A binder for this site must meet two chemical demands at once. The surface, built from strands and their adjoining loops, offers a tryptophan and several valines that favor nonpolar company, yet it is studded with arginines, whose charges need water or a polar partner. It belongs to a Pseudoroseomonas protein annotated as cytoskeleton protein RodZ-like C-terminal domain-containing protein, and the sequence here may be just one domain.

Target: MAPGTITPAPAAPAPPPLAPSGAAESPAGNGQAIVLRASQDSWVQVRDSRSGRVVFSRVLRPGETYDVPQAPNLVLTTGKAEALAIEVGGVPSPAMAEQVGVRRDIPLDAARLRDAQPGQLPTR

The binder is a nanobody, which starts as: EVKLVESGGGLVQPGGSLRLSCAASGSTFILDVMGWYRQTPGKQRDLVADIIGDDDPDYGDSVKGRFTISRDNTKNTVYLQMNSLKPEDTAVYYCYGGKFSGNEYWGQGTQVTVSS

Structure prediction before any mutation:
């Protein structure tokens, strides 16, 4: 035991996509799939809101995507909301319209994101 | 180069308190987010708490109400006050810091052990 003696790489992030998701082919019947797409550098954290387990945490670079796992209770926090699109079934959610800056704990719920009014983020 | 340096870990009895500190050295900029993660053997790293700026904290459910994160926003230093410690809080605690449009940094970790 000693303070500051372990220098691990960032722990167990969610698996990276196997291929750029801009080229990925999605099954036509999976309208529930949520993908985060960055247009600028955007710090992103996806975590299970009940346990606190972080399933993904890093800065997405322009053009990068992250395929959100299909699990309950996931929330998204971003440091630059205007740089990030949340796509449901390949369609950008209107909830992200006009959002800027820091947004915490956006529920990653496909139905709520798909059905949101422009600029109205779902709340926990 | 930016380095995060943790301090304040150690051995404590159940019900006790510890205060962790983490300072960024070598930085010419203020980190946008700082926080603490913890990891136990055989498990993945969990968020304990983070703070955006100096007034936007968030906590993992298992520590809410017992731990308090704070930060001096003119310095890249974050603190974690840990009260009512339980054996299940035993872990290596890692300091984390990041820029929203930039790099992320991790500390080397400090051991916290809660046992009678």
């Amino acid at each position: 035991m000693a303070p500051g003696t372990i220098t691990p790489a960032p722990a167990a992030p969610a698996p990276p996509p196997l291929a750029p998701s801009g080229a990925a082919e999605s099954p036509a019947g999976n309208g529930q799939a949520i993908v985060l797409r960055a247009s600028q550098d955007s710090w992103v954290q996806v975590r299970d809101s009940r346990s606190g387990r972080v399933v993904f945490s890093r800065v997405l670079r322009p053009g990068e995507t992250y395929d959100v796992p299909q699990a309950p209770n996931l929330v998204l926090t971003t440091g630059k909301a205007e740089a990030l699109a949340i796509e449901v079934g390949g369609v950008p959610s209107p909830a992200m319209a006009e959002q800027v800056g820091v947004r915490r704990d956006i529920p990653l719920d496909a139905a709520r994101l798909r059905d949101a009014q422009p600029g109205q983020l779902p709340t926990r | 180069e930016v380095k995060l340096v943790e301090s304040g870990g150690g051995l404590v009895q159940p019900g006790g308190s510890l205060r962790l500190s983490c300072a960024a050295s070598g930085s010419t900029f203020i980190l946008d987010v700082m926080g603490w993660y913890r990891q136990t053997p055989g498990k993945q790293r969990d968020l304990v708490a983070d703070i955006i700026g100096d007034d936007d904290p968030d906590y993992g459910d298992s520590v809410k109400g017992r731990f308090t994160i704070s930060r001096d926003n003119t310095k890249n230093t974050v603190y974690l006050q840990m009260n009512s410690l339980k054996p299940e809080d035993t872990a290596v605690y890692y300091c984390y810091g990041g820029k929203f449009s930039g790099n992320e940094y991790w500390g080397q970790g400090t051991q916290v052990t809660v046992s009678s």

Nothing here is measured at the bench: structures and binding effects alike are computed. Numbering is sequential along each chain and follows no antibody scheme.

In the starting model, the binder's V33 in CDR1 and Y96, F100 and E104 in CDR3 gather around target W43. In CDR2, D50, D56 and D58 all form salt bridges with target R104. Each step mutates the incumbent, the best design so far, and is judged against it.

Step 1 makes I52E in CDR2, where the isoleucine rests against target V102 and R104. Computed binding goes down, and the variant has no reliable placement on the target. A glutamate near an arginine looks attractive, but it probably costs a nonpolar contact while adding charge to an already acidic loop.

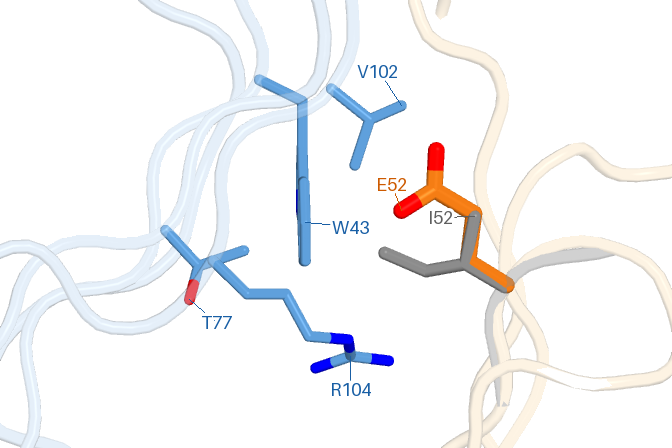
I52E laid onto the earlier design's pose, with the old side chain gray, the new one orange, and target W43, T77, V102 and R104 blue. Each close-up shows one of several predicted models, with close polar atoms joined by dashes; a bond that most other predictions lack is treated as absent in the text.

Step 2 is F100G in CDR3. The phenylalanine lies against target W43, G79 and V102, and its backbone hydrogen-bonds to that of W43. The mutation is expected to hurt. No dependable complex emerges, plausibly because glycine both removes the ring and loosens the backbone.

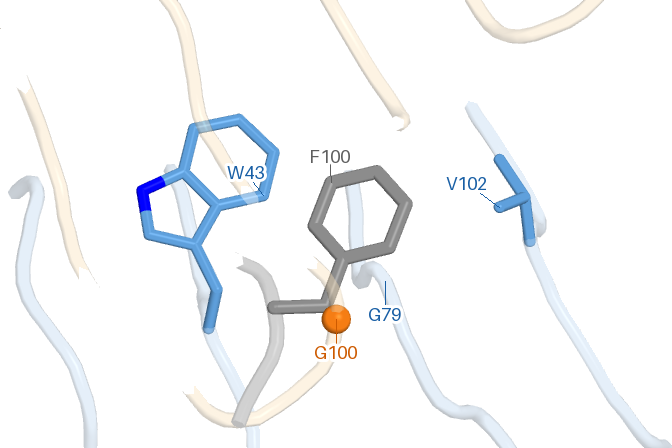
F100G with target W43, G79 and V102.

In step 3, P57A replaces a CDR2 proline that only grazes target R104. Computed binding is essentially unchanged, so the incumbent stays. Alanine brushes R104 just as lightly, which suggests that the proline ring itself is dispensable here.

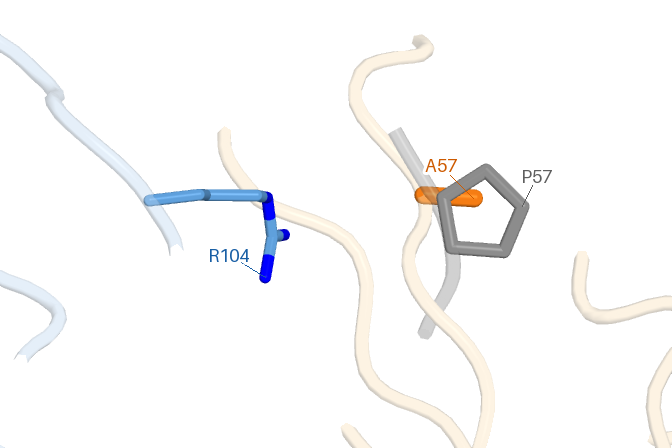
P57A beside target R104.

Step 4, F100Y, adds a hydroxyl to the ring that covers target W43, G79 and V102. The variant underperforms in silico, and its position on the target is uncertain. The hydroxyl may find neither room nor a partner in this nonpolar patch.

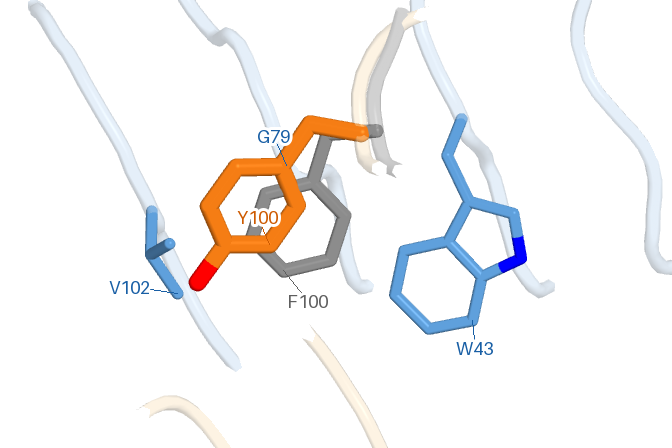
F100Y shown against target W43, G79 and V102.

Step 5 combines I52F and K99R. The isoleucine contacts target V102 and R104, while the CDR3 lysine scarcely reaches target V59. This pair is predicted to bind more weakly, with no trustworthy geometry to inspect. An aromatic ring could be too bulky at position 52, but the effects of the two mutations cannot be separated.

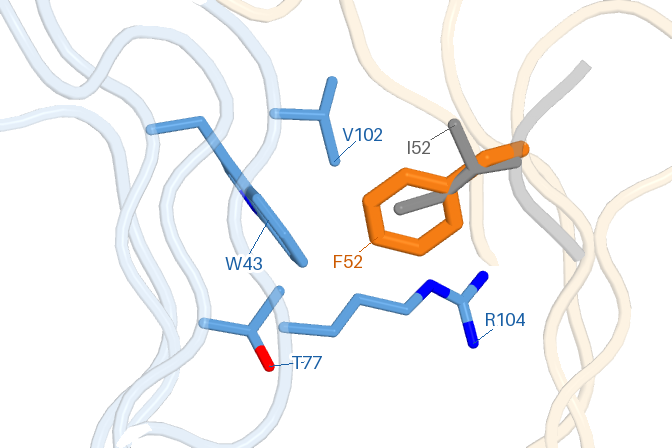
I52F among target W43, T77, V102 and R104.

F100M and S101G come together in step 6, changing the ring on target W43, G79 and V102 and a serine that skims target D41 and K80. Computed binding falls, and the model cannot place the binder with confidence. A flexible methionine next to a glycine might leave the loop poorly organized, though either mutation could be responsible.

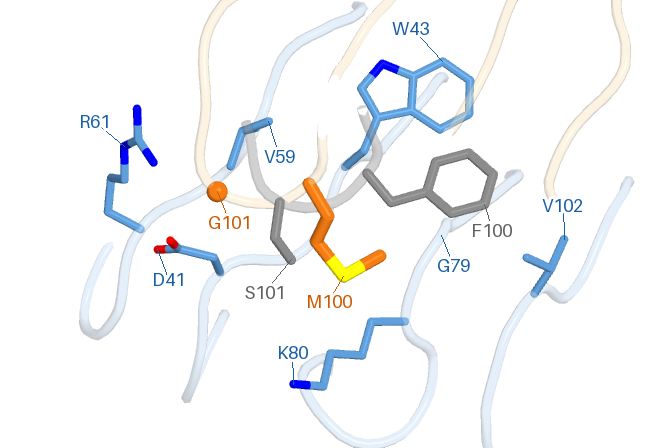
F100M and S101G with target D41, W43, V59, R61, G79, K80 and V102.

Step 7 pairs D58L with F100L. The aspartate forms salt bridges with target R47 and R104 but also sits near the like charge of target D105; the phenylalanine covers the W43 patch. Together the mutations are expected to hurt, and the binding mode is unresolved. Neither is isolated, although every variant lacking F100 has now underperformed. The starting design remains the incumbent.

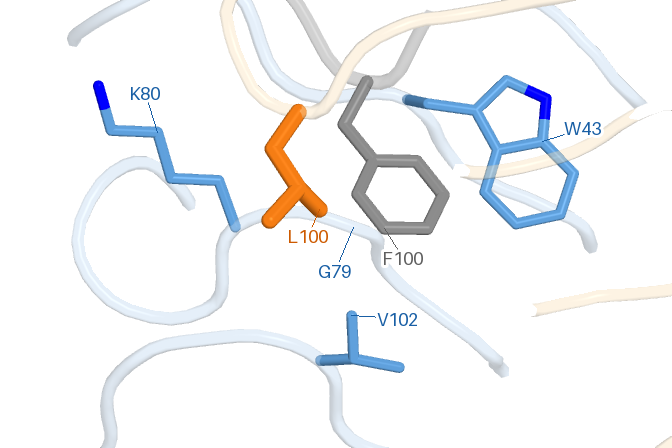
F100L near target W43, G79, K80 and V102.

Step 8 introduces G98R at a CDR3 glycine with no consistent target contact. The variant is predicted to bind more tightly and becomes the incumbent. R98 lies against target W43, and the binder shifts, bringing framework L47 onto target G52. The binder also gives up hydrogen bonds from Y37 to target Q45 and from Y96 to target W43, along with the salt bridge from D58 to target R104. Arginine can lay its flat, charged end over an indole ring, and such a cation-pi interaction, together with the new fit, may outweigh those losses.

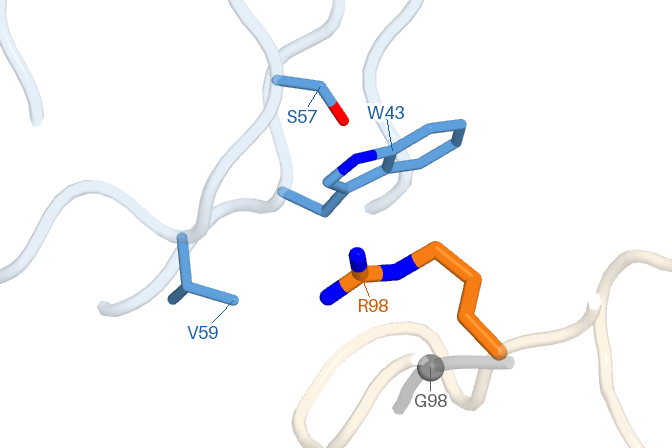
G98R with target W43, S57 and V59.

Step 9 makes D56T in CDR2. The aspartate engages target R104 through packing, a salt bridge and a backbone hydrogen bond. Computed binding goes down. T56 retains only the hydrogen bond, while binder I52 gains a contact with target W43. In this setting, the lost charge pairing and packing seem to matter more than that gain.

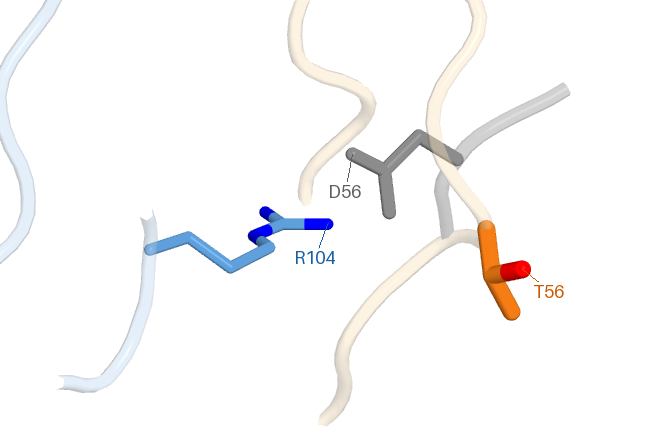
D56T next to target R104.

In step 10, G102V alters a CDR3 glycine that has no lasting contact with the target. The design underperforms the incumbent in silico and yields no convincing complex. Glycine permits backbone angles that other residues disfavor, so the loop may depend on it for shape.

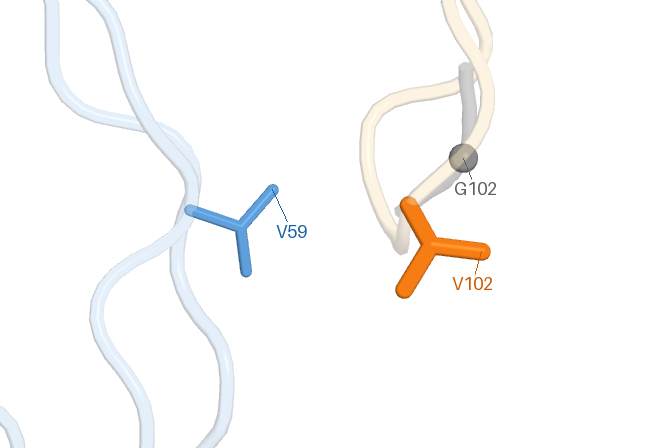
G102V and target V59.

Step 11, R98F, exchanges the arginine on target W43 for an aromatic ring. Weaker binding is predicted, with no settled arrangement of the two proteins. Aromatic rings often pair well, but phenylalanine presumably lacks the reach or the charge that suits this position.

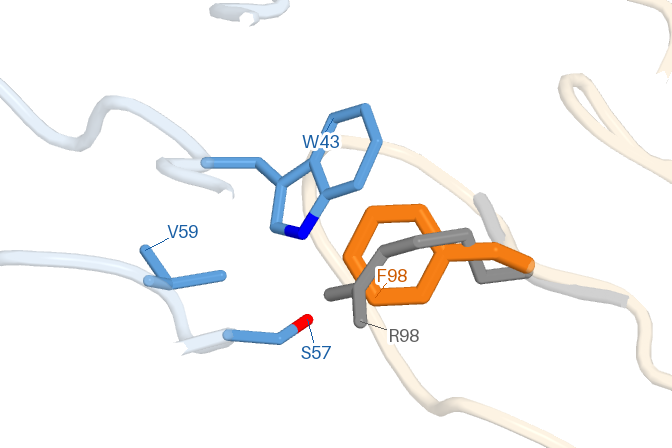
R98F laid onto the earlier design's pose, with target W43, S57 and V59.

Step 12 is D56E, lengthening the acid that packs against target R104 and holds it by a salt bridge and a backbone hydrogen bond. The mutation is expected to hurt, and the new contacts cannot be read reliably. Since the charge is conserved, the extra methylene probably spoils the fit.

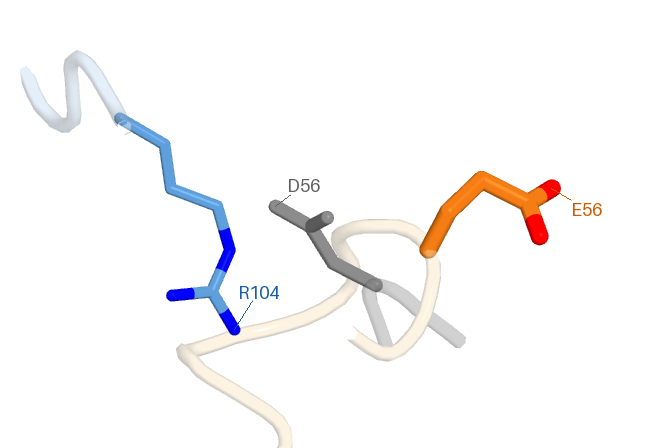
D56E laid onto the earlier design's pose, beside target R104.

Step 13 makes D58G. In the incumbent, this aspartate pairs with target R47 and R124, leans on target R104 and remains close to target D105. Computed binding goes up, and D58G joins G98R in the incumbent. The glycine hardly touches R104, so no new contact explains the gain. Relief from repulsion by D105, or from the cost of stripping water off a carboxylate, may be worth more than the salt bridges.

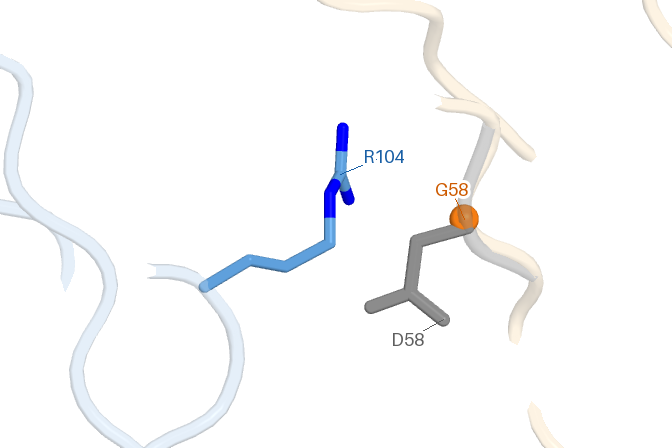
D58G with target R104, the old binder laid onto the new pose.

Step 14 tests G102K, at a glycine that now grazes target V59. The variant is predicted to bind more weakly. The lysine finds no steady partner. As with valine, a side chain may disturb the loop's preferred shape.

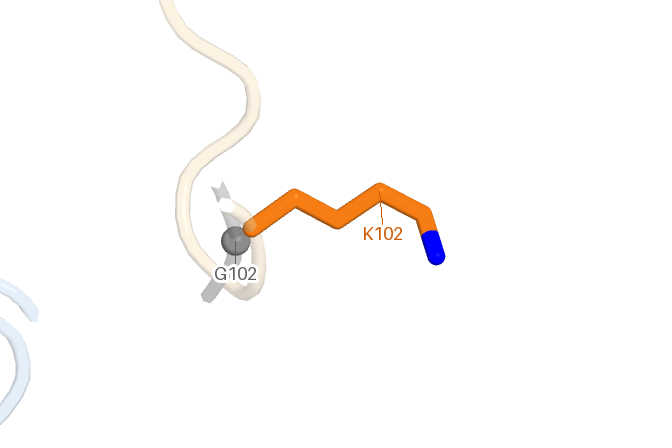
G102K, with no target residue close enough to draw.

In step 15, Y59L replaces a CDR2 tyrosine in marginal contact with target R47. It outperforms the incumbent in silico and is carried forward. The leucine makes no persistent contact with the target, so the contacts leave this result unexplained.

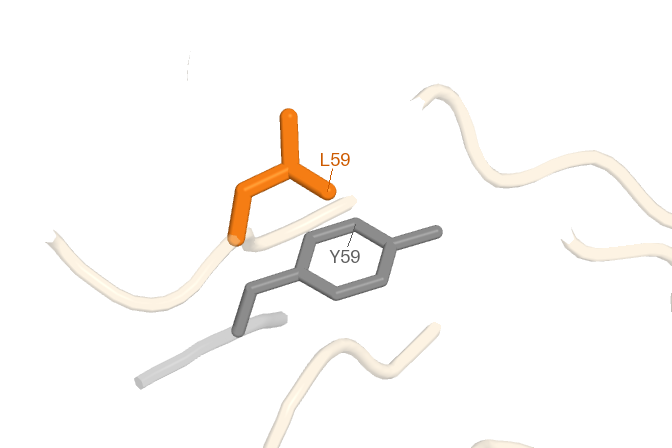
Y59L, with no target residue near enough to be shown.

Step 16 combines D54E and D56T in CDR2. D54 has no regular target contact, while D56 has a salt bridge and a backbone hydrogen bond to target R104. The pair is expected to help, and both mutations enter the incumbent. E54 still has no steady partner, whereas T56 keeps the hydrogen bond and packs against R104. Elsewhere, binder D50 gains a hydrogen bond to target Q45, and binder D61 links backbone to backbone with target S49.

D56T alone lowered computed binding in step 9. The difference could come from D54E, from the intervening D58G and Y59L, or from their combination, so neither new mutation can claim the credit.

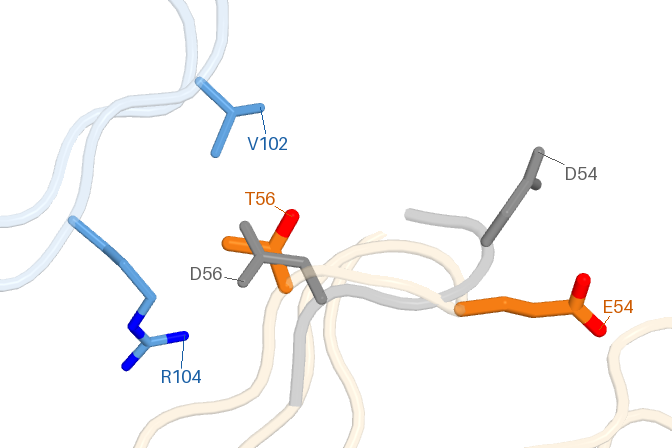
D56T and D54E with target V102 and R104.

Step 17, R98Q, puts a neutral amide in place of the arginine resting on target W43. Computed binding drops. The glutamine still lies against W43, so touching the ring is apparently not enough. Arginine's advantage over glycine, phenylalanine and glutamine is consistent with a role for its long, positively charged side chain.

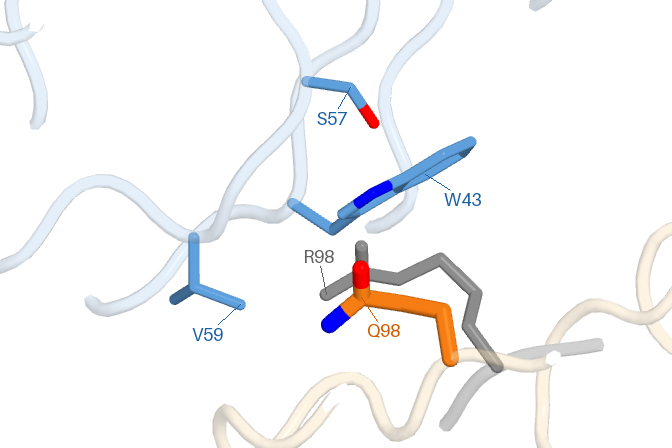
R98Q alongside target W43, S57 and V59.

Step 18 makes P57V at the proline that lightly brushes target R104. The variant underperforms in silico. Valine touches R104 just as faintly, and binder I52 gains packing on target W43, but the hydrogen bonds from binder D50, T56 and D61 to target Q45, R104 and S49, respectively, disappear. Alanine was tolerated in the starting design, so valine's branching may distort the local backbone, or the remodelled loop may be less forgiving.

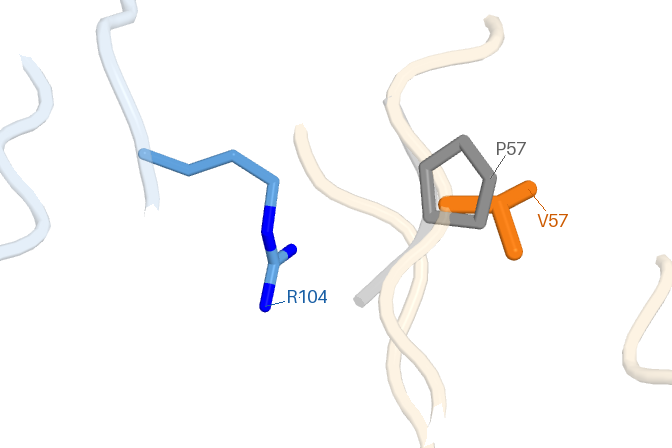
P57V close to target R104.

Step 19 applies G102K to the current incumbent, whose glycine still just reaches target V59. Computed binding goes down sharply. Once again the lysine has no stable target contact, which points to an indirect cost such as a strained CDR3, although the contacts do not explain the size of the drop.

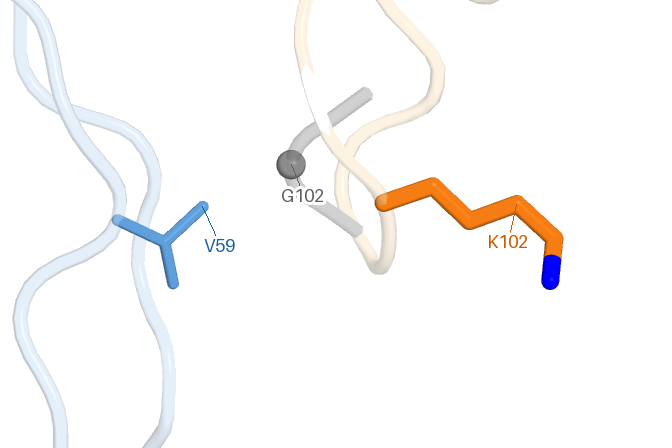
G102K with target V59.

The best design overall is the incumbent from step 16, carrying D54E, D56T, D58G, Y59L and G98R. It is predicted to bind far more tightly than the start, and its interface is modelled with confidence.

Final design: EVKLVESGGGLVQPGGSLRLSCAASGSTFILDVMGWYRQTPGKQRDLVADIIGEDTPGLGDSVKGRFTISRDNTKNTVYLQMNSLKPEDTAVYYCYGRKFSGNEYWGQGTQVTVSS

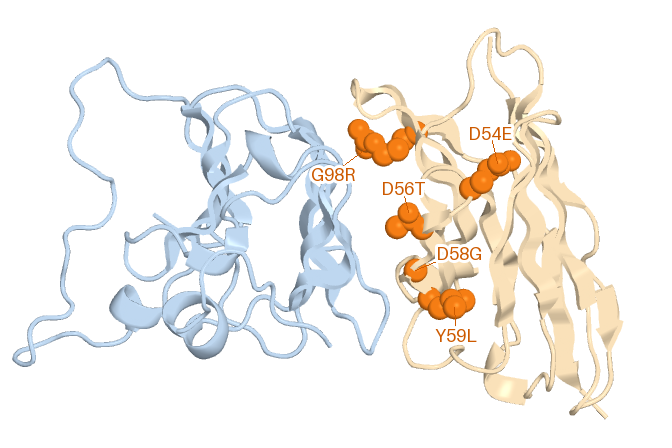
The whole final complex, with the target pale blue, the binder pale orange and the side chains that differ from the start as orange spheres.

The predictions favor a binder that surrounds target W43 with V33, an arginine at 98 and a phenylalanine at 100. That phenylalanine also covers target G79 and V102, and the aliphatic I52 adds to the packing on V102. At target R104, they favor a salt bridge from D50, with packing and a backbone hydrogen bond from position 56. Threonine serves there alongside E54, G58 and L59, whereas aspartate is preferred in the original CDR2.

The framework carries the rest of the modelled interface. Binder Y37 rests on target V54, Q44 and D46 give target R53 polar and acidic partners, and L47 lies against target R47 and G52. Binder D61 bonds to the backbone of target S49 and pairs with target R124.

The predictions disfavor replacing F100 or R98, putting glutamate at 52 or 56, putting valine at 57, and exchanging G102 for valine or lysine. They also caution against answering every target arginine with an acid: at binder position 58, close to target D105, glycine is predicted to serve better than an aspartate that forms salt bridges.